# Mutating an antibody Fv against a YopX domain protein

Target, a YopX protein domain-containing protein from Flavobacteriales: MTVHDLVGSYSIEGSNQEESSLPTYHGILTLSVDENNRIIAQWMIGEHQQNGTGFYKDQILVINFNYEGEDHTIYKGVAVYRCLNKDVLDGFWSEKHGNPLYLGSEYCERIQHSKILN

Starting Fv: VH: QVQLVQSGAEVKKPGASVKVSCRASGYSIDDLGMSWVRQAPGQGLEWMGWIFPLLGYADYSQKLQGRVTMTTDTSTNTVYMELRTLQSDDTAVYYCARDFSLNGDDTSDTAMDVWGQGTTVTVSS VL: DVVMTQSPLSLPVTLGQPASISCRSSQSVRFGPVHLMLNWFQQGPGQSPRRLIYKASNRSSGVPDRFSGSGSGTDFTLKISRVEAEDVGVYYCMQILFLPYTFGGGTKVEIK

The predicted pose of the binder on its target:
Amino acid sequence: MTVHDLVGSYSIEGSNQEESSLPTYHGILTLSVDENNRIIAQWMIGEHQQNGTGFYKDQILVINFNYEGEDHTIYKGVAVYRCLNKDVLDGFWSEKHGNPLYLGSEYCERIQHSKILN
Amino acid sequence: QVQLVQSGAEVKKPGASVKVSCRASGYSIDDLGMSWVRQAPGQGLEWMGWIFPLLGYADYSQKLQGRVTMTTDTSTNTVYMELRTLQSDDTAVYYCARDFSLNGDDTSDTAMDVWGQGTTVTVSS
Amino acid sequence: DVVMTQSPLSLPVTLGQPASISCRSSQSVRFGPVHLMLNWFQQGPGQSPRRLIYKASNRSSGVPDRFSGSGSGTDFTLKISRVEAEDVGVYYCMQILFLPYTFGGGTKVEIK
């Protein structure tokens, strides 16, 4: 499996850096690859957008992400996924301003595009 | 100017189906998600599900799973919601509303920002 | 499902006076350390809902500055600094972090 096999959109289900992993948040993760074979990532969780760049090696996908808060503070973190196959990513994340005692979680399933939508 | 225009009122018998259309103008339905929300007479609002036309992705509330289908027609910039096996408690006003953007370069905060005018569906025997 | 609880259910107000509506969620609707995924809507009689506030405190385009939102995690407030006749209707909070999206039960604002 190569980095190009990861390209596409995934429905996501995850939890914050908190003791409880329920309930889970939902959103969409979109992965692409740039001209240098780096991973480019965008998350949409509700109307929250965050972006990242990363790499893939030996079933491990690592993405450095960031976003700007309303006070213009730049928030940063890292997401790490085990790529169980081309369609399923099982990951954990932490961001600098989150609770350091816990990891967030994020489970991703590839969205299969229907050829007949109308 | 962004606008969502829905199809007209429907009267149905129990067991029938209804298909409500939502035509967008001022933007492409491929750029954003679309949610559907219903409101029974004198009641609050209930989210039914969403569709992301560009991705061919829809997800529905568990309560309606198996009875609801959302589809699109990009050539007419229209989203459809079909509810099958209608019961009297499906009597409601049905709304479409835009959802969040799929475009990473877009800074618009679009989730639930623009709503259709609503479509009254009456289910009576 | 995340339960959104509004109070009061009915709010008679005098024109020109302030109004305040509470919304409480059964779980935190905060994503990450800062993002509150809570919207406020107004629904006038016979009308579709109109979004007033997104991300707990940001006014939507075209919404007068007499409307303001605030809150933290599970407890949210919508304020109208001076109620006008056009402000009548039912107000709903809505969380958009968890599926299904869920709404509060509504607060009916009426002029005394």
């Amino acid at each position: 499996m190569t980095v190009h096999d990861l390209v596409g959109s995934y429905s996501i289900e995850g939890s914050n850096q908190e003791e409880s992993s329920l309930p889970t948040y939902h959103g969409i993760l979109t992965l692409s690859v740039d001209e240098n074979n780096r991973i480019i990532a965008q998350w949409m969780i509700g109307e929250h957008q965050q972006n990242g760049t990363g790499f893939y090696k030996d079933q491990i996908l690592v993405i450095n992400f960031n976003y700007e808060g309303e006070d213009h503070t730049i928030y940063k973190g890292v997401a790490v996924y085990r790529c169980l196959n081309k369609d399923v990513l099982d990951g954990f994340w932490s961001e600098k301003h989150g609770n350091p005692l816990y990891l967030g979680s994020e489970y991703c399933e590839r969205i299969q595009h229907s050829k007949i939508l109308n | 100017q962004v606008q969502l225009v829905q199809s007209g009122a429907e009267v149905k018998k129990p067991g029938a189906s209804v298909k409500v259309s939502c035509r967008a103008s001022g933007y492409s339905i491929d750029d954003l998600g679309m949610s559907w929300v219903r409101q029974a007479p004198g009641q609050g609002l209930e989210w039914m599900g969403w569709i992301f036309p560009l991705l061919g992705y829809a997800d529905y509330s568990q309560k309606l799973q198996g009875r609801v289908t959302m589809t699109t027609d990009t050539s007419t910039n229209t989203v459809y919601m079909e509810l099958r096996t209608l019961q009297s408690d499906d009597t409601a006003v049905y709304y479409c509303a835009r959802d969040f953007s799929l475009n990473g370069d877009d800074t618009s905060d679009t989730a639930m920002d623009v709503w259709g005018q609503g479509t009254t569906v009456t289910v009576s025997s | 499902d995340v339960v959104m609880t509004q109070s009061p259910l009915s709010l008679p107000v005098t024109l020109g006076q302030p109004a305040s509506i509470s919304c409480r969620s059964s779980q935190s609707v905060r994503f990450g350390p800062v993002h509150l995924m809570l919207n406020w809507f107004q629904q006038g009689p016979g009308q579709s809902p109109r979004r007033l506030i997104y991300k707990a405190s940001n006014r939507s385009s075209g919404v007068p500055d007499r409307f303001s939102g605030s809150g933290s995690g599970t407890d949210f407030t919508l304020k109208i600094s001076r109620v006008e006749a056009e402000d009548v209707g039912v107000y709903y909070c809505m969380q958009i972090l968890f599926l299904p999206y869920t709404f509060g039960g509504g607060t009916k604002v009426e002029i005394k």

The site spanned several target strands and neighbouring loops. VH covered target Ile28 and Met44 and reached the C-terminal tail, while VL met target Tyr25, His48, Tyr67 and Tyr75. Both chains approached target Glu47. Numbering is sequential along each chain.

All structures and binding effects here are computed estimates that only experiments could confirm. Each design was made from the running best and compared with it.

## VL Phe31Asn and Phe98Glu

Phe31 in CDR-L1 lay against target Tyr25, Ile45 and His48, and Phe98 in CDR-L3 against target Pro23, Thr24 and Tyr25. Predicted binding was greatly reduced, and the starting design remained the running best. The complex could not be modelled reliably. Small or charged polar groups probably could not replace the aromatic rings around target Tyr25.

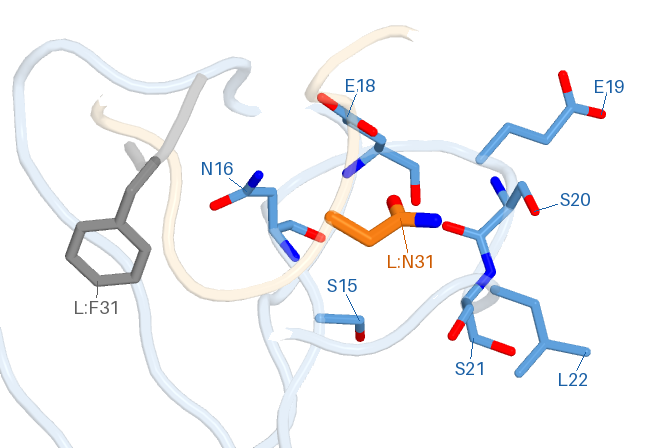
VL Phe31Asn overlaid on the earlier pose near target Asn16 and Glu18, with the old side chain gray, the new one orange and target residues blue. Here and below, any dashes link polar atoms that lie close in one sampled model; the discussion ignores those that don't recur across predictions.

## VH Ser101Glu and Asp106Glu

In CDR-H3, Ser101 grazed target Met44 and Asp106 grazed target Gln49. Predicted affinity increased, making this the running best. Both light contacts persisted and the longer Glu106 also reached target Glu68, while VH Leu102 lost its backbone hydrogen bond to target Gln42. These small shifts did not explain the gain.

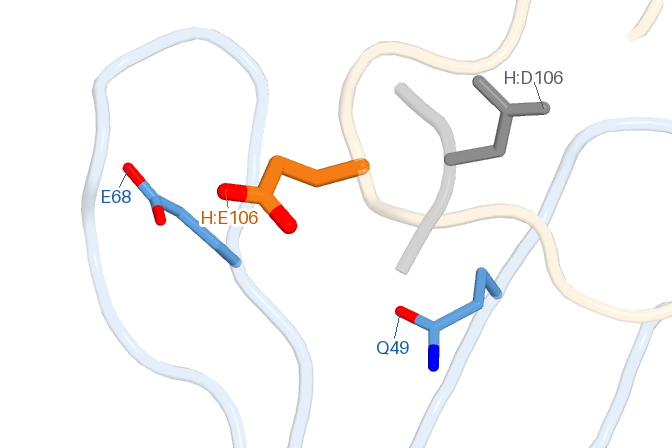
VH Asp106Glu beside target Gln49 and Glu68, with the old binder overlaid on the new pose.

## VH Leu102Asn and Asp105Asn

CDR-H3 Leu102 lightly touched target Ile28, Gln42 and Met44, and Asp105 brushed target Gln49. Predicted binding was weaker, so the pair was dropped. Asn105 made a backbone hydrogen bond to target Gln49, but Asn102 touched only target Gln42. Withdrawing a nonpolar group from the target's hydrophobic patch may have outweighed the new bond.

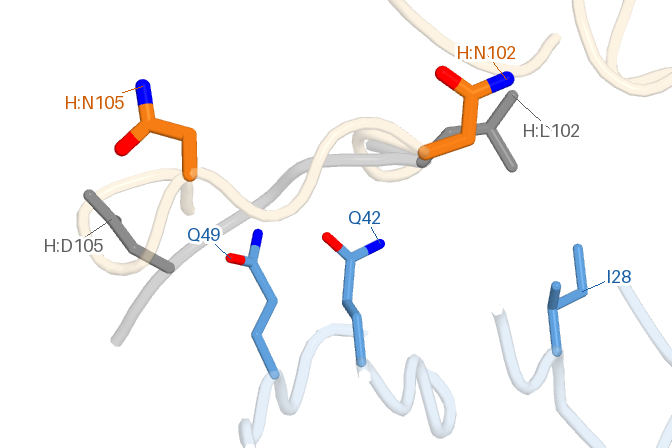
VH Leu102Asn and Asp105Asn with target Ile28, Gln42 and Gln49.

## VH Phe100Tyr and VL Leu97Asp

CDR-H3 Phe100 rested on target Ile28 and Met44, and CDR-L3 Leu97 on target Tyr25. The mutations were predicted to impair binding severely and were discarded. No dependable binding arrangement emerged. Each put polar oxygen into a nonpolar contact, where shedding water is costly, and either could have been responsible.

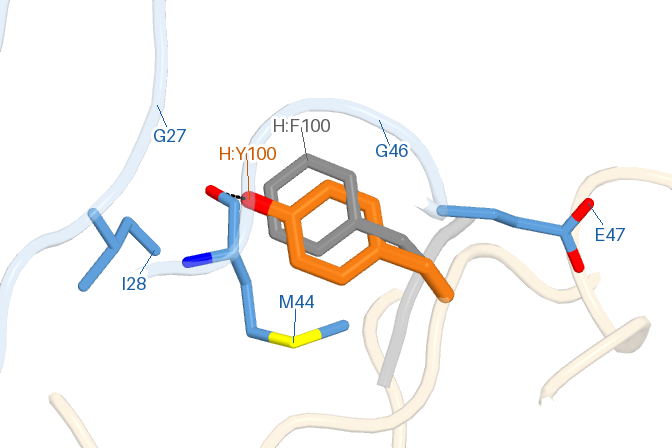
VH Phe100Tyr with target Ile28, Met44, Gly46 and Glu47.

## VH Asp105Val and Glu106Gln

These CDR-H3 neighbours both skimmed target Gln49, and Glu106 also reached target Glu68. Predicted affinity decreased, leaving the running best unchanged. Val105 brushed target Asn51 instead, and Gln106 kept only the contact with target Gln49. Removing these negative charges may have altered the loop's shape, but the contacts gave no clear cause.

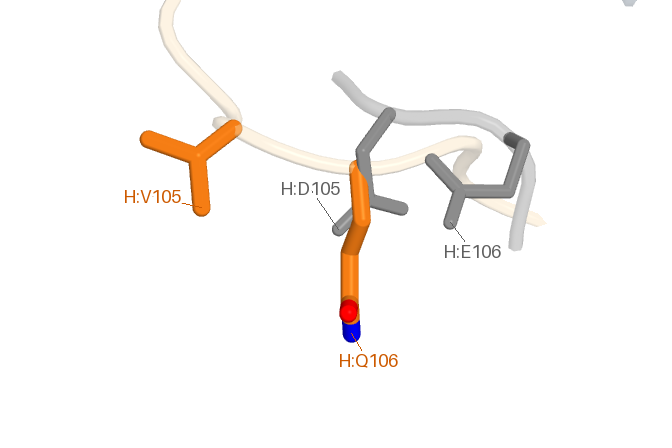
VH Asp105Val and Glu106Gln, with the old binder overlaid on the new pose and no target residue close enough to draw.

## VH Ser108Asn and VL Leu97Lys

CDR-H3 Ser108 made marginal contact with target Glu47, while Leu97 sat against target Tyr25. Predicted binding was reduced, and neither mutation was kept. Asn108 grazed target Gln49, and Lys97 still lay against target Tyr25. Lysine's carbon chain can partly imitate leucine, but its charge, like aspartate's, may have suited this spot poorly.

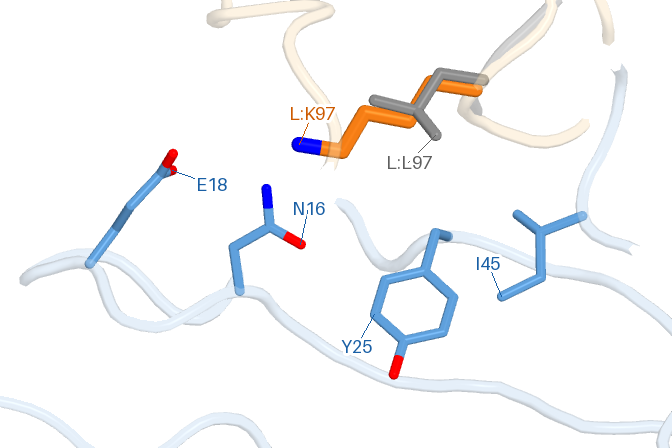
VL Leu97Lys with target Asn16, Glu18, Tyr25 and Ile45.

## VH Asn103Ser and Asp105Thr

CDR-H3 Asn103 brushed target Gln42, and Asp105 brushed target Gln49. This pair was predicted to impair binding and was set aside. Both light contacts survived. VH Gly104 lost its backbone hydrogen bond to target Gln42, while the VH framework gained contacts with target Asn118. Asparagine, valine and threonine at VH 105 had now all accompanied losses, hinting at a preference for aspartate, though none was tested alone.

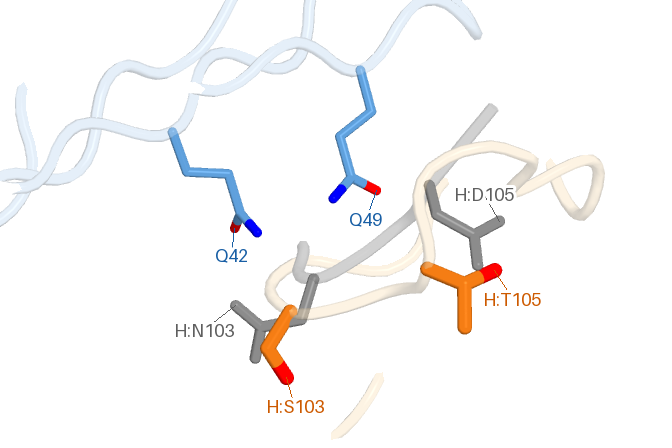
VH Asn103Ser and Asp105Thr with target Gln42 and Gln49.

## VH Glu106Lys and VL Leu99Thr

Glu106 lay at the edge of target Gln49 and Glu68, and CDR-L3 Leu99 leaned on target His26. Predicted affinity decreased sharply, and the running best stood. Thr99 kept its contact and added a hydrogen bond to target His26. Lys106 no longer reached target Glu68 despite their opposite charges, and VL Asn58 lost its hydrogen bond to target Glu70. Glutamate may position CDR-H3 better than the alternatives tried, or the smaller threonine may have fitted less well.

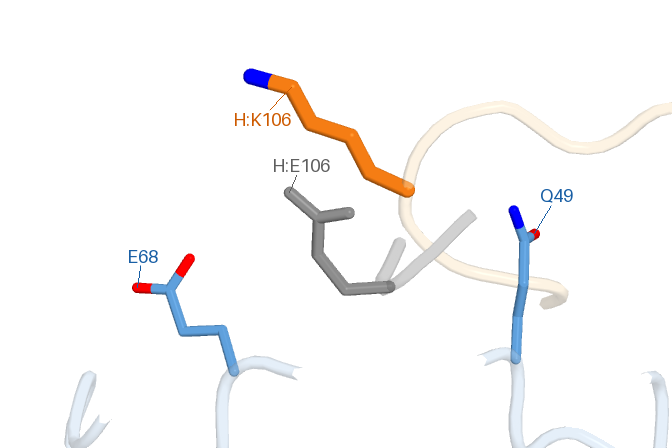
VH Glu106Lys with target Gln49 and Glu68.

## VL Val34Leu and Leu99Ile

CDR-L1 Val34 contacted target Tyr75, and Leu99 contacted target His26. With these conservative mutations, predicted binding was weaker, and they were not retained. Both new side chains kept the same partners, so the contacts left the loss unexplained. Shape may have mattered, since isoleucine, like threonine, branches closer to the backbone than leucine does.

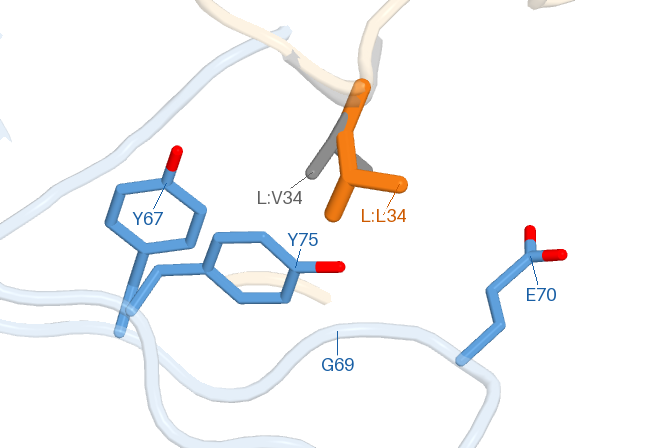
VL Val34Leu with target Tyr67, Gly69, Glu70 and Tyr75.

## VH Gly104Tyr and Ser108Gly

Gly104 made a backbone hydrogen bond to target Gln42, and Ser108 just reached target Glu47. Predicted binding was reduced, so the running best stayed. Tyr104 kept that bond and added both side-chain contact and a backbone hydrogen bond with target Gln49, while Gly108 had no consistent partner. Moving a glycine within CDR-H3 changes which bends are comfortable, which may have cost more than the added contacts returned.

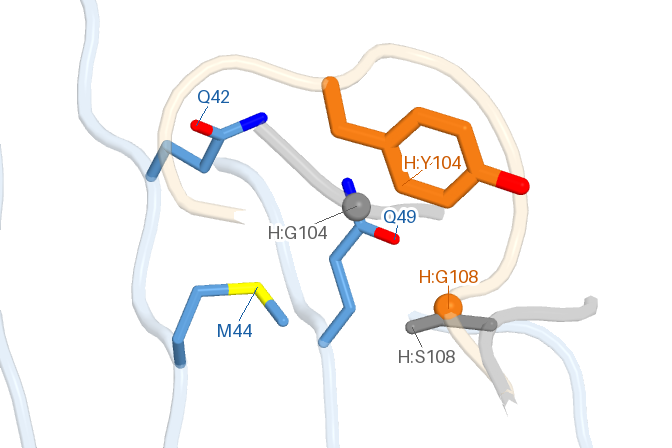
VH Gly104Tyr and Ser108Gly with target Gln42, Met44 and Gln49.

## VL Gly32Ala and Ser57Asp

CDR-L1 Gly32 lightly touched target Asn16 and Glu95, and CDR-L2 Ser57 grazed target Glu70. Predicted affinity fell, and the pair was dropped. Ala32 settled against target Tyr67, Asp57 made no lasting contact, and VL Asn58 lost its hydrogen bond to target Glu70. Repulsion between the new aspartate and that glutamate was a plausible contributor.

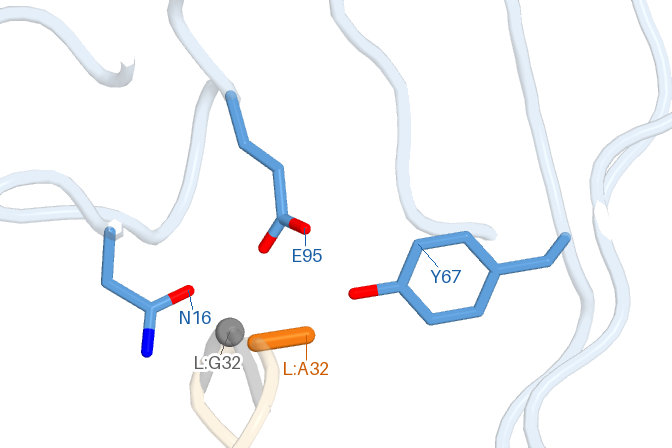
VL Gly32Ala with target Asn16, Tyr67 and Glu95.

## VH Asp109Arg and VL Met37Tyr

CDR-H3 Asp109 sat at the fringe of target Glu47, and CDR-L1 Met37 pressed against target Glu47 and His48. Predicted binding was much weaker, and both mutations were discarded. Arg109 found no stable partner, despite the nearby acid. Tyr37 kept methionine's contacts and hydrogen-bonded to target His48, but VH Leu55 left target Ser9 and Ile111. The bulkier side chains may have shifted the whole Fv.

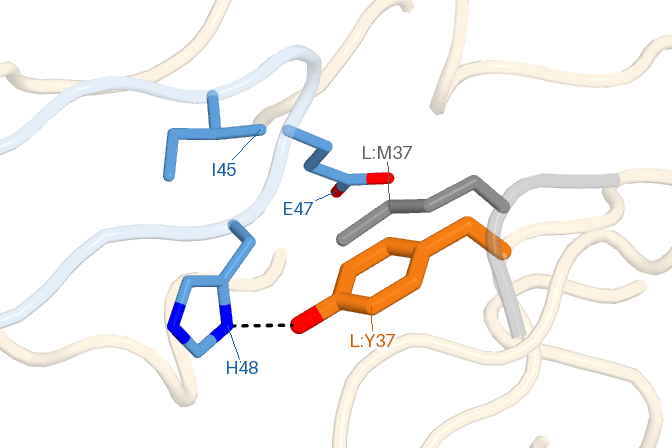
VL Met37Tyr with target Ile45, Glu47 and His48.

## VH Tyr57Arg and VL Leu97Arg

CDR-H2 Tyr57 covered target Ser11, Ile28 and Ile111, while Leu97 met target Tyr25. The arginines were predicted to impair binding greatly and were not kept. The placement of the Fv became uncertain. Both put charge against largely nonpolar surfaces, a likely mismatch that also fitted the earlier results at VL 97.

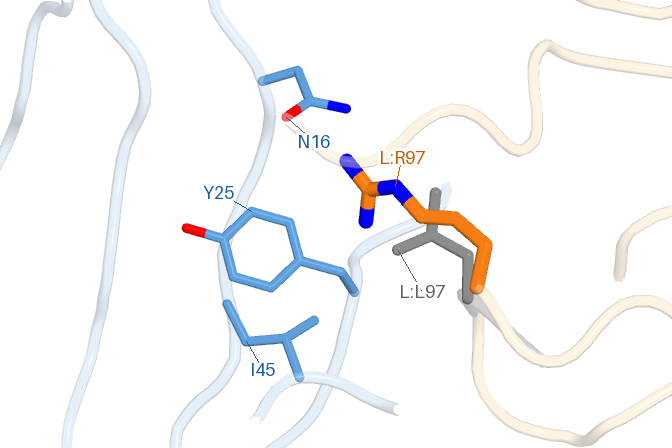
VL Leu97Arg overlaid on the earlier pose with target Asn16, Tyr25 and Ile45.

## VH Leu54Ile and Asp99Gly

CDR-H2 Leu54 lay against target Ile116, whereas Asp99, at the base of CDR-H3, had no regular target contact. Predicted binding was greatly improved, and this became the running best. Ile54 only grazed target His113, and Gly99 still had no partner.

Elsewhere in VH, Trp50 gained contact with target Met44, Ile51 met target Ile116, and Lys19 hydrogen-bonded to target Asn118. VH Phe100 left target Ile28, and VH Gly104 lost its bond to target Gln42. The benefit was probably indirect: glycine may have let CDR-H3 resettle, or isoleucine may have made room for the target's tail.

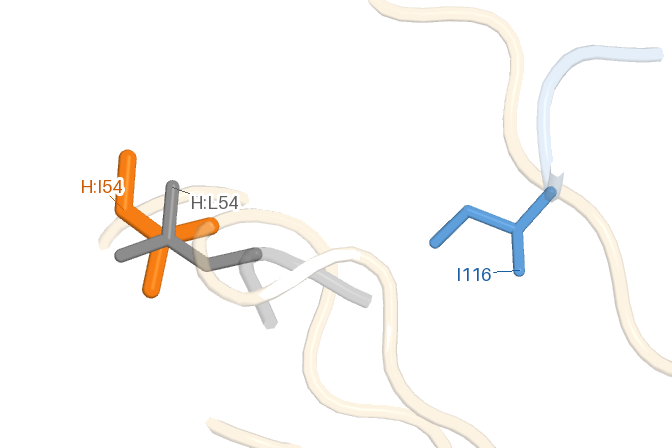
VH Leu54Ile with target Ile116.

## VL Pro33His and Leu38Gly

In CDR-L1, Pro33 nestled against target Tyr75, Glu95 and His97, and Leu38 brushed target Glu47. Predicted affinity decreased steeply, so neither mutation was carried forward. His33 instead met target Tyr67 and made a backbone hydrogen bond to target Gln50, while Gly38 lost contact. VH Lys19 and Thr71 also lost contacts with the target's tail. Removing a rigid proline while adding a flexible glycine probably reshaped CDR-L1.

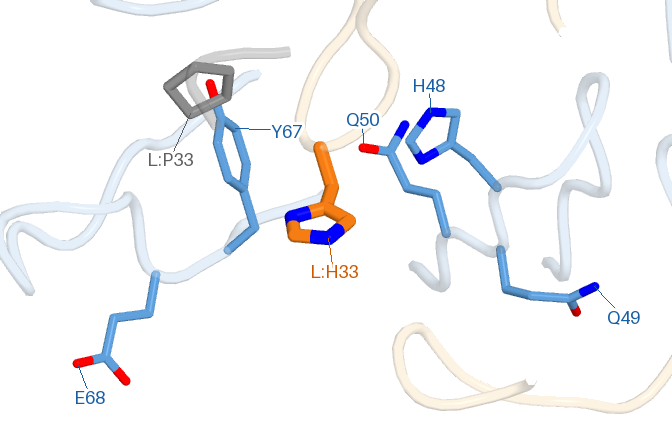
VL Pro33His with target His48, Gln49, Gln50, Tyr67 and Glu68, with the old binder overlaid on the new pose.

## The resulting design

The overall best carried VH Leu54Ile, Asp99Gly, Ser101Glu and Asp106Glu, with VL unchanged. Its interface was modelled with confidence, and its predicted binding was much stronger than that of the starting design.

Final Fv: VH: QVQLVQSGAEVKKPGASVKVSCRASGYSIDDLGMSWVRQAPGQGLEWMGWIFPILGYADYSQKLQGRVTMTTDTSTNTVYMELRTLQSDDTAVYYCARGFELNGDETSDTAMDVWGQGTTVTVSS VL: DVVMTQSPLSLPVTLGQPASISCRSSQSVRFGPVHLMLNWFQQGPGQSPRRLIYKASNRSSGVPDRFSGSGSGTDFTLKISRVEAEDVGVYYCMQILFLPYTFGGGTKVEIK

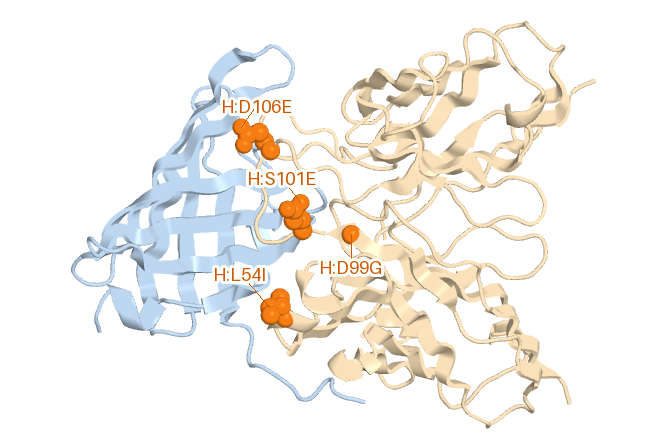
The final complex, with the target pale blue, the Fv pale orange and the mutated side chains as orange spheres.

## What the predictions favored

Mutations came in pairs, so preferences at single positions remain inferences.

The predictions favored aromatic and aliphatic cover for two target patches. VH Trp50, Phe52, Leu55, Tyr57, Phe100 and Leu102 covered the patch around target Ile28 and Met44. VL Phe31, Leu97, Phe98 and Leu99 covered the one around target Tyr25 and His26. In CDR-L1, compact Pro33 and Val34 suited target Tyr75, and flexible Met37 suited target Glu47 and His48.

Polar contacts completed the modelled interface. VL His35 hydrogen-bonded to target His48 and Tyr67, VL Asn58 to target Glu70, and VL Arg30 formed a salt bridge with target Glu18. VH Thr72 paired with the backbone of the target's tail. CDR-H3 fared best with Gly99, Gly104 and acidic residues at 101, 105 and 106, bonding to target Gln49 largely through its backbone.

The predictions argued against polar or charged replacements on the two patches, an acid beside target Glu70, and loosening CDR-L1. Adding a hydrogen bond or an apparently complementary charge was not enough to improve predicted binding, and the largest gain came from positions that made little or no direct contact afterwards.